The target is an Hpt domain-containing protein from Pacificibacter.

Target sequence: MINKKHSQTAIEQKLAQTLERTKQRFIVDLNHKIAEIETIQILIQNETERQNALARLAFITHRFSGIAATLGLQSIGDCAAEIEQQIASFIQTPTQLSILSGRIEKLLDLMEDAIVKAL

Starting binder sequence: SRRLLADLLDAFDDDDDRSWKRIFRPFIEELRDLVEESGAGSERSPEIKRLLASIIDRAERALD

This is the structural model for those sequences.
Amino acid sequence: MINKKHSQTAIEQKLAQTLERTKQRFIVDLNHKIAEIETIQILIQNETERQNALARLAFITHRFSGIAATLGLQSIGDCAAEIEQQIASFIQTPTQLSILSGRIEKLLDLMEDAIVKAL
Amino acid sequence: SRRLLADLLDAFDDDDDRSWKRIFRPFIEELRDLVEESGAGSERSPEIKRLLASIIDRAERALD
């Protein structure tokens, strides 16, 4: 009984270490994603570039929503899911563009906060 | 120009895929090693195996 408990604890400790290392690597990579999302933020204001920029944003936010919470970045994951859902049902109106822009700013702020906290 | 920004976005796409794989392939392999370690005996808690499988599934979907 005690040996099974120690083995379970050892595996749980290794999982926690793996999650923490992966989280740190993910956070380091966020600098590149911020630059890309800032570029997308500009391009969605242009009617010609909007659809490609939205498709790229949907791809990034799909990936974030799939794994960020598992890495302990719940707020990034939740915000990414909101953006992905909005893009999936996107209707090109000034109101929808304004809402999307606000969500993008929130995501960027959360990403920057994660970087700062890891320093 | 906006054409220049669109070209930069295409370049980001290639870099994203490479960096994402660099992060998550080792992660998935480490988790698979933990599954092997946890499954060495039938007495192991099924809860940790289900958790590991769920995390592996999420990571593999994120790579797609």

All structures and effects on binding described here were predicted by computer, and none was measured in a laboratory.

The first mutant of the binder was R2->Y + F12->Y + F27->L. All three sites lay in its first helix: R2 touched target N46, F12 rested on target A35 and E36, and F27 lay against target T18, L19 and T22. The combination was predicted to weaken binding greatly. No reliable complex emerged, so the cause was uncertain, though leucine may have covered too little of the surface under F27.

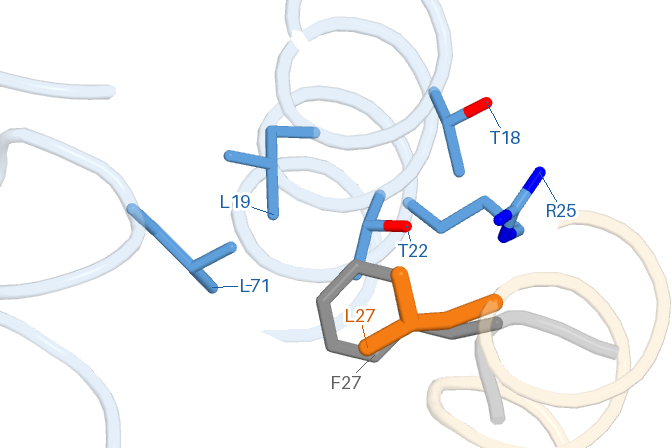
F27->L near target T18, L19 and T22, with the old side chain gray, the new one orange and target residues blue. Only one of the repeated predictions is pictured each time, with dashes for its possible hydrogen bonds; only those that persist from model to model count as bonds in the text.

Next came A6->R + I48->L + L51->R. A6 only grazed target L43 and E49, while in the second helix I48 touched target Q8 and L51 touched target L15. These changes were predicted to strengthen binding, and the mutant became the working design. R6 formed a salt bridge with target E49, L48 settled against target I11 and E12, and R51 still reached L15, although binder I55 no longer did. The new charge pair and the hydrophobic contact with I11 could both have helped.

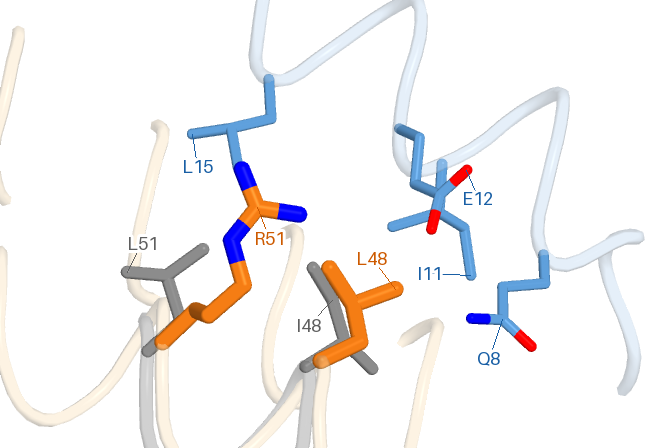
I48->L + L51->R beside target Q8, I11, E12 and L15.

F12->I + L34->F altered the ring over target A35 and E36 and the first-helix leucine against target I11, K14 and L15. Binding was predicted to weaken sharply, with no dependable placement of the binder. A branched isoleucine may have replaced the flat ring poorly, or phenylalanine may have crowded the leucine's site.

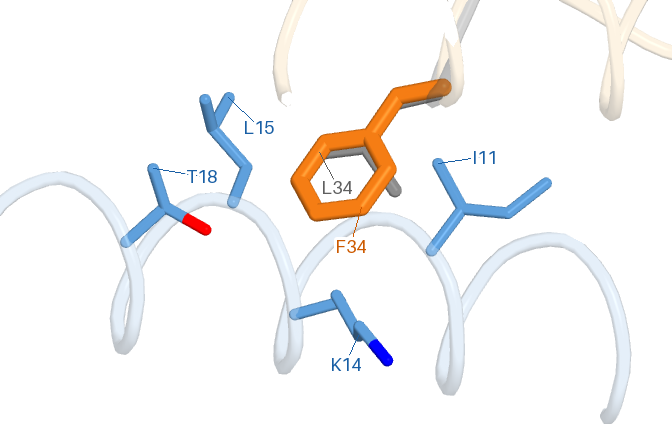
L34->F among target I11, K14, L15 and T18.

L34->I + S38->Y + R51->N changed that same leucine, a serine just brushing target I11, and the arginine on target L15. The prediction was for much weaker binding. Y38 reached I11, but I34 kept only target K14, N51 had no lasting partner, and binder L63 lost its backbone hydrogen bond to target R63. Thinner coverage of L15 was a plausible cause, even though binder I55 returned to it and other contacts appeared.

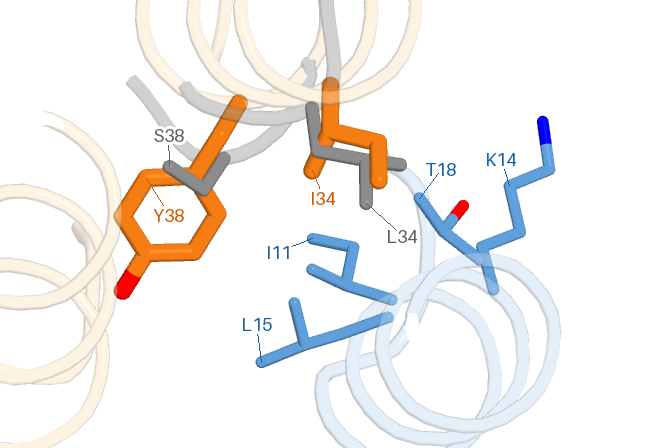
L34->I + S38->Y with target I11, K14, L15 and T18.

In R2->E + L52->Y, the arginine had by now been only skimming target T48 and E49, and the second-helix leucine lay on target L15. The pair was predicted to weaken binding severely and gave no trustworthy complex. Glutamate might have repelled E49, and tyrosine might have been too bulky beside L15.

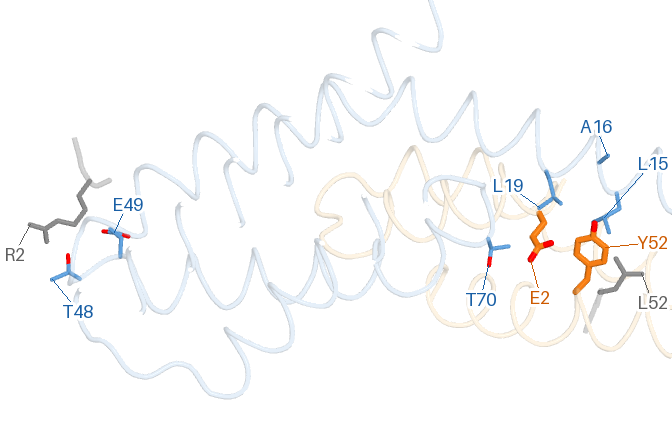
R2->E + L52->Y overlaid on the working design's pose, near target L15, T48, E49 and T70.

I23->Y + R51->W placed aromatic rings where I23 had met target R25 and D29 and R51 had met target L15. Predicted binding weakened greatly, and the binder's position was left uncertain. Either large ring may have lacked room.

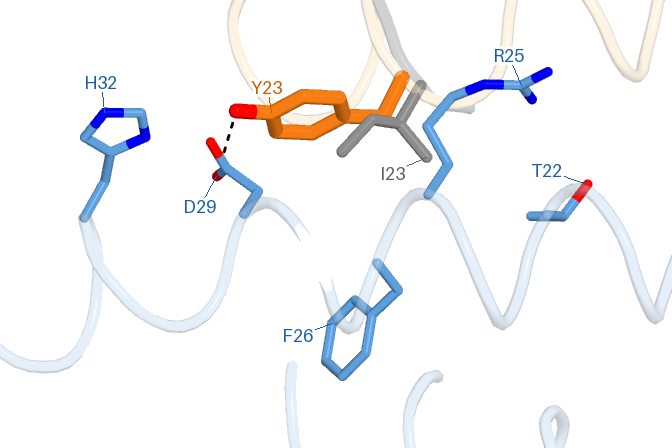
I23->Y beside target R25, F26 and D29.

S19->D + F24->P replaced a serine hydrogen-bonded to target D29 and K33 and a ring nestled among target T22, F26, I67 and L71. A large weakening of binding was predicted, without a credible complex. Proline probably disturbed the first helix while vacating a hydrophobic site, and aspartate may have repelled D29.

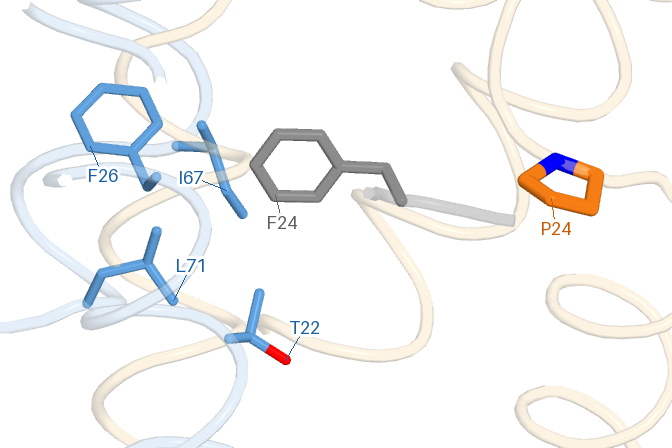
F24->P overlaid on the working design's pose, with target T22, F26, I67 and L71.

The mutant I23->R + E30->Q + L48->N followed. I23 rested on target R25 and D29, E30 hydrogen-bonded to target T18 and paired with target R21, and L48 covered target I11 and E12. It was predicted to weaken binding heavily, and no settled arrangement was found. Glutamine could not keep a salt bridge, asparagine was a poor chemical match for I11, and arginine may have repelled R25.

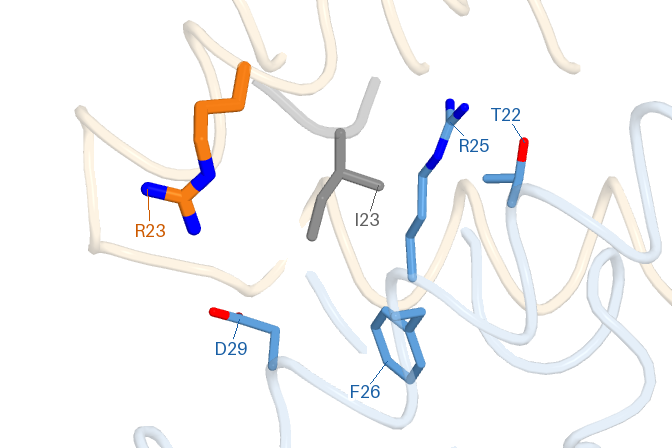
I23->R overlaid on the working design's pose, near target R25, F26 and D29.

D17->S + E30->L + E37->P removed acids from the first helix that had formed salt bridges with target R63, R21 and K14, respectively. Binding was predicted to become far weaker, with no reliable bound structure. Lost charge pairing was a likely contributor, as was a proline in the helix.

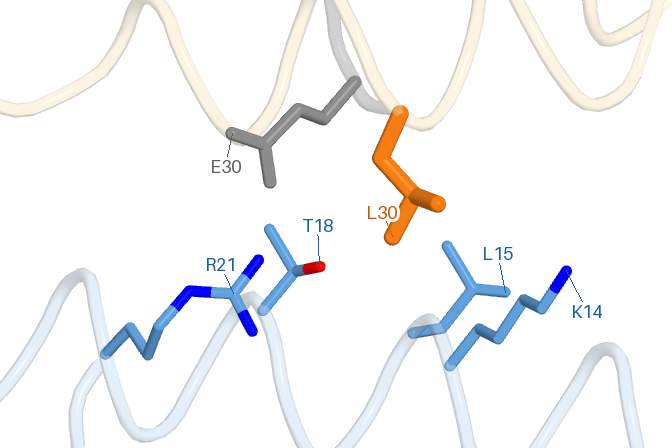
E30->L near target K14, T18 and R21.

F27->I + L48->M exchanged hydrophobic side chains facing target T18, L19 and T22 and target I11 and E12, respectively. Despite the similar chemistry, the mutations were predicted to weaken binding greatly, and the complex could not be modelled with confidence. Shape may have mattered as much as hydrophobicity, particularly at position 27.

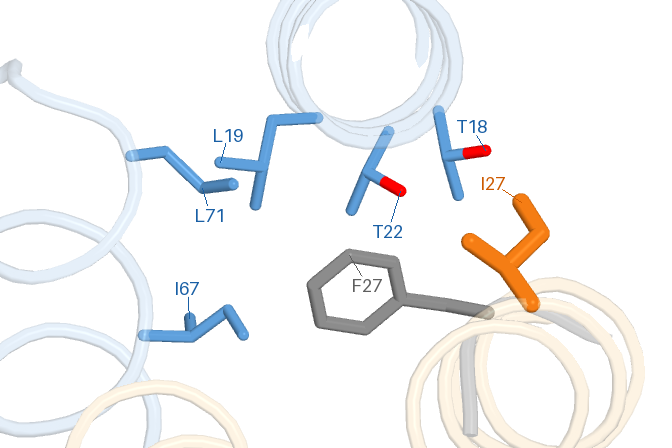
F27->I with target T18, L19 and T22.

R2->V + L31->Y + L63->F involved residues with little side-chain contact. R2 skirted target T48 and E49, L31 grazed target L15 and T18, and L63 bonded to target R63 through the backbone. Much weaker binding was predicted, again without a dependable complex. The earlier contacts did not explain this, although the added rings might have upset the binder's own fold.

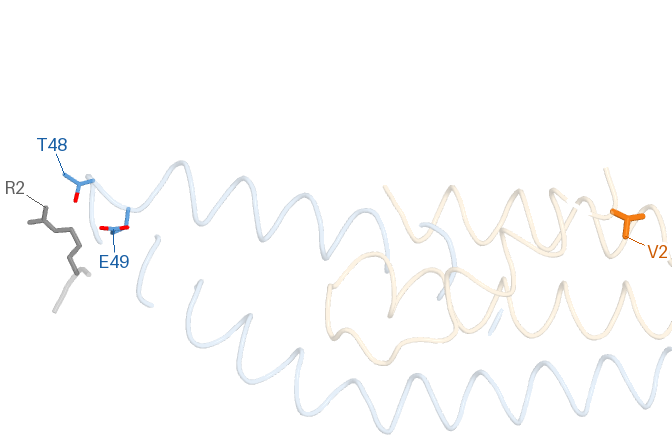
R2->V overlaid on the working design's pose, near target T48 and E49.

In L8->F + D17->P + L34->F, L8 had scarcely reached target T39, D17 had paired with target R63, and L34 had lain on target I11, K14 and L15. The set was predicted to weaken binding drastically and left the placement unresolved. Proline would remove a salt bridge and strain the helix. F34 had also appeared in an earlier weakened mutant, but was never tested alone.

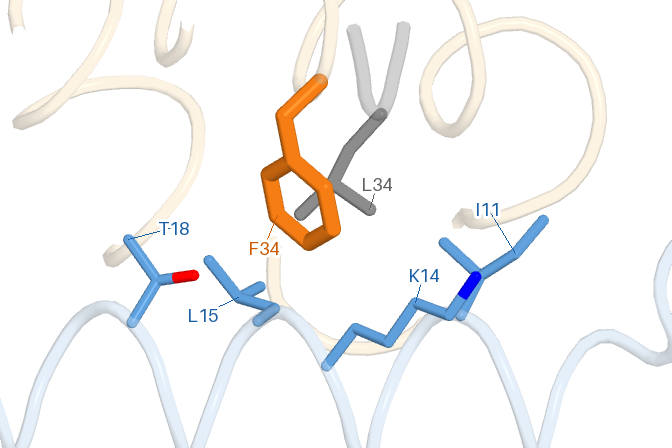
L34->F overlaid on the working design's pose, among target I11, K14, L15 and T18.

R6->D + S19->V + L34->I changed the partner of target E49, the serine bonded to target D29 and K33, and the leucine on target I11, K14 and L15. This mutant was predicted to weaken binding. D6 put a negative charge beside E49, V19 touched D29 without hydrogen bonding, and I34 lost I11, which binder S38 now touched. Turning attraction into repulsion at E49 probably contributed, along with the lost hydrogen bonds.

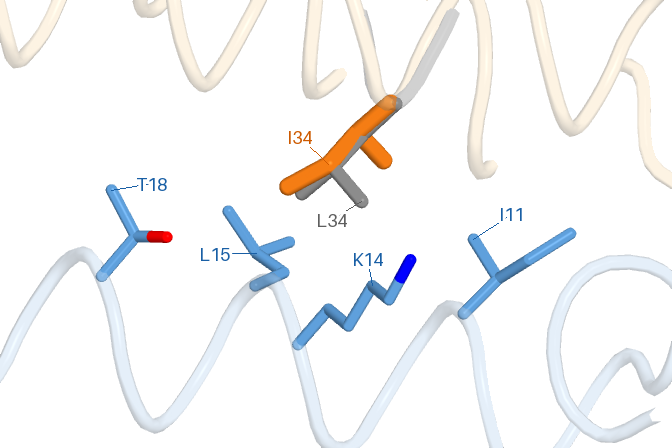
L34->I beside target I11, K14 and L15.

Then came D16->S + S19->R + L63->I. D16 formed salt bridges with target K33 and R56 but sat close to the acidic target E36. S19 bonded to target D29 and K33, and L63 to target R63 through the backbone. Together they were predicted to strengthen binding, making this the new working design. S16 hydrogen-bonded to K33, E36 and R56, R19 lay along D29 and hydrogen-bonded to target H32, and I63 kept the backbone bond. A neutral hydroxyl plausibly suited this patch of mixed charges, while the longer arginine extended the interface.

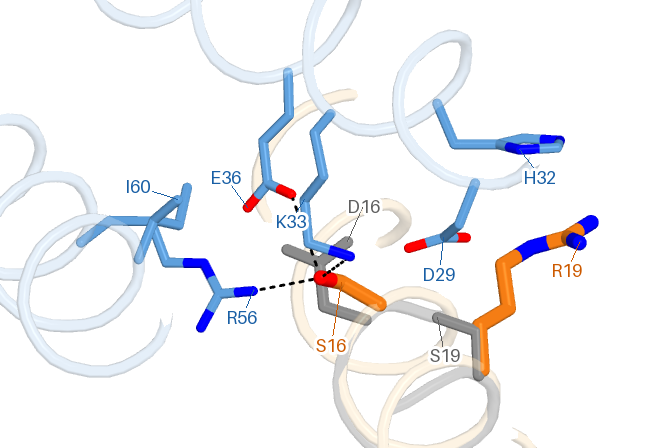
D16->S + S19->R with target D29, H32, K33, E36 and R56.

D13->G + S38->L replaced an aspartate that touched and paired with target R56 and a serine at the fringe of target I11. Predicted binding strengthened, and both mutations entered the working design. G13 hardly reached the target, but L38 lay against I11. Binder L9 and F12 took over contact with target T39 from L5, and S16 rested on target K33. Better burial of I11 and a small resettling of the helix may have outweighed the lost salt bridge.

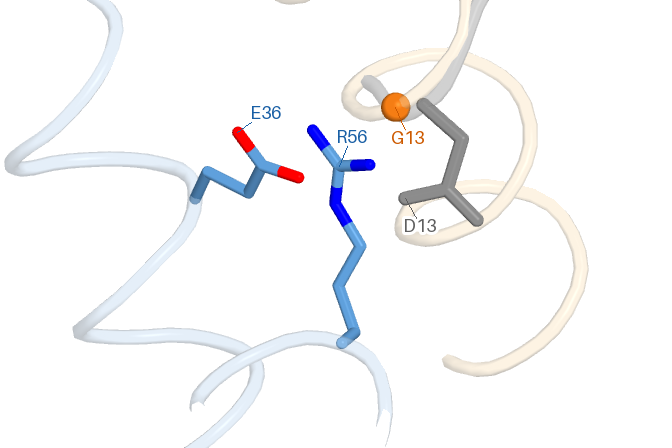
D13->G near target E36 and R56.

F27->L + D57->R changed the ring on target T18, L19 and T22 and a second-helix aspartate with no consistent target partner. The prediction was that binding would weaken greatly. L27 touched T22 and target R25 but left T18 and L19, and R57 found no partner. Binder L9 and F12 lost target T39, although new contacts included a salt bridge from R19 to target D29. Losing the ring was the likelier cause, consistent with both earlier replacements of F27, though an indirect effect of R57 remained possible.

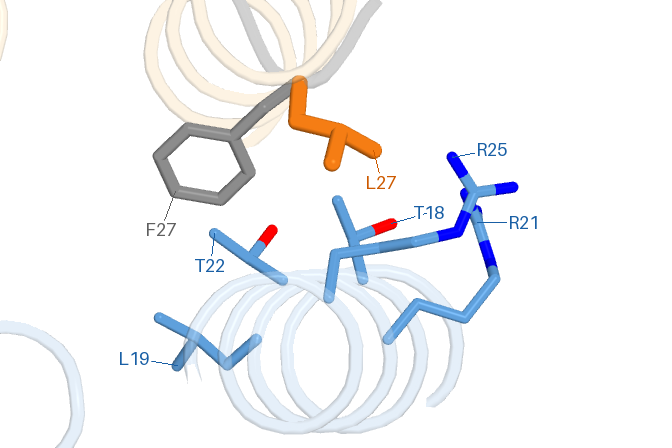
F27->L among target T18, L19, T22 and R25.

G39->P + I55->L altered a first-helix glycine with no regular target contact and a second-helix isoleucine on target T70. Binding was predicted to stay about the same, so the working design was kept. P39 only brushed target S7 and I11, L55 traded T70 for target L15, and binder R58 gained target G66 and I67. Gains and losses may have balanced, and proline was perhaps tolerated because it lay near the helix end.

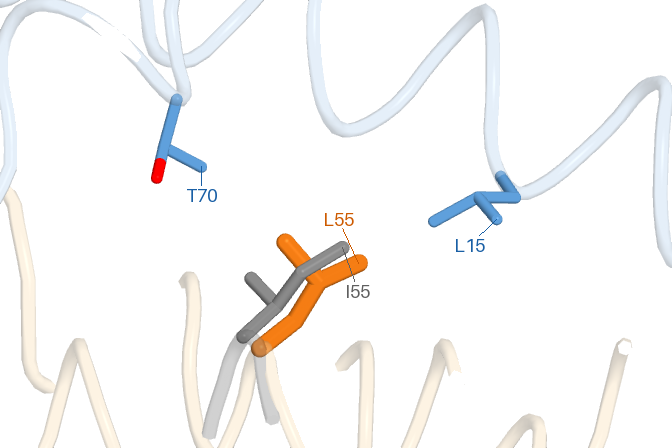
I55->L with target L15 and T70.

The best design carried A6->R + D13->G + D16->S + S19->R + S38->L + I48->L + L51->R + L63->I. It had a confidently modelled interface and was predicted to bind far more strongly than the starting binder.

Final binder sequence: SRRLLRDLLDAFGDDSDRRWKRIFRPFIEELRDLVEELGAGSERSPELKRRLASIIDRAERAID

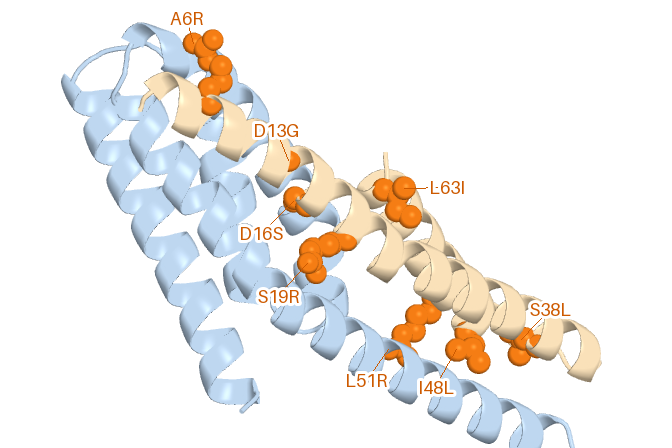
The final complex, with the target pale blue, the binder pale orange and side chains differing from the start as orange spheres.

Overall, the predictions favored a hydrophobic center, with binder W20 and F24 against target F26 and I67, and F27 over target T18, L19 and T22. They favored leucines at binder positions 34, 38 and 48 around target I11, with L52 and the long R51 on target L15. Toward the other end, binder L9 and F12 covered the surface around target T39.

Polar positions did best when matched to their neighbors: binder R6 to target E49, D17 to target R56 and R63, E30 to target R21, and E37 to target K14. A neutral serine at binder position 16 suited the mixed charges of target K33, E36 and R56, and arginine at 19 reached target H32.

The predictions disfavored smaller replacements for binder F27, prolines well inside the first helix, an acid facing target E49, and new aromatic rings at binder positions 23, 34, 51 and 52. Because every mutant combined mutations, these preferences remained inferences about any single position.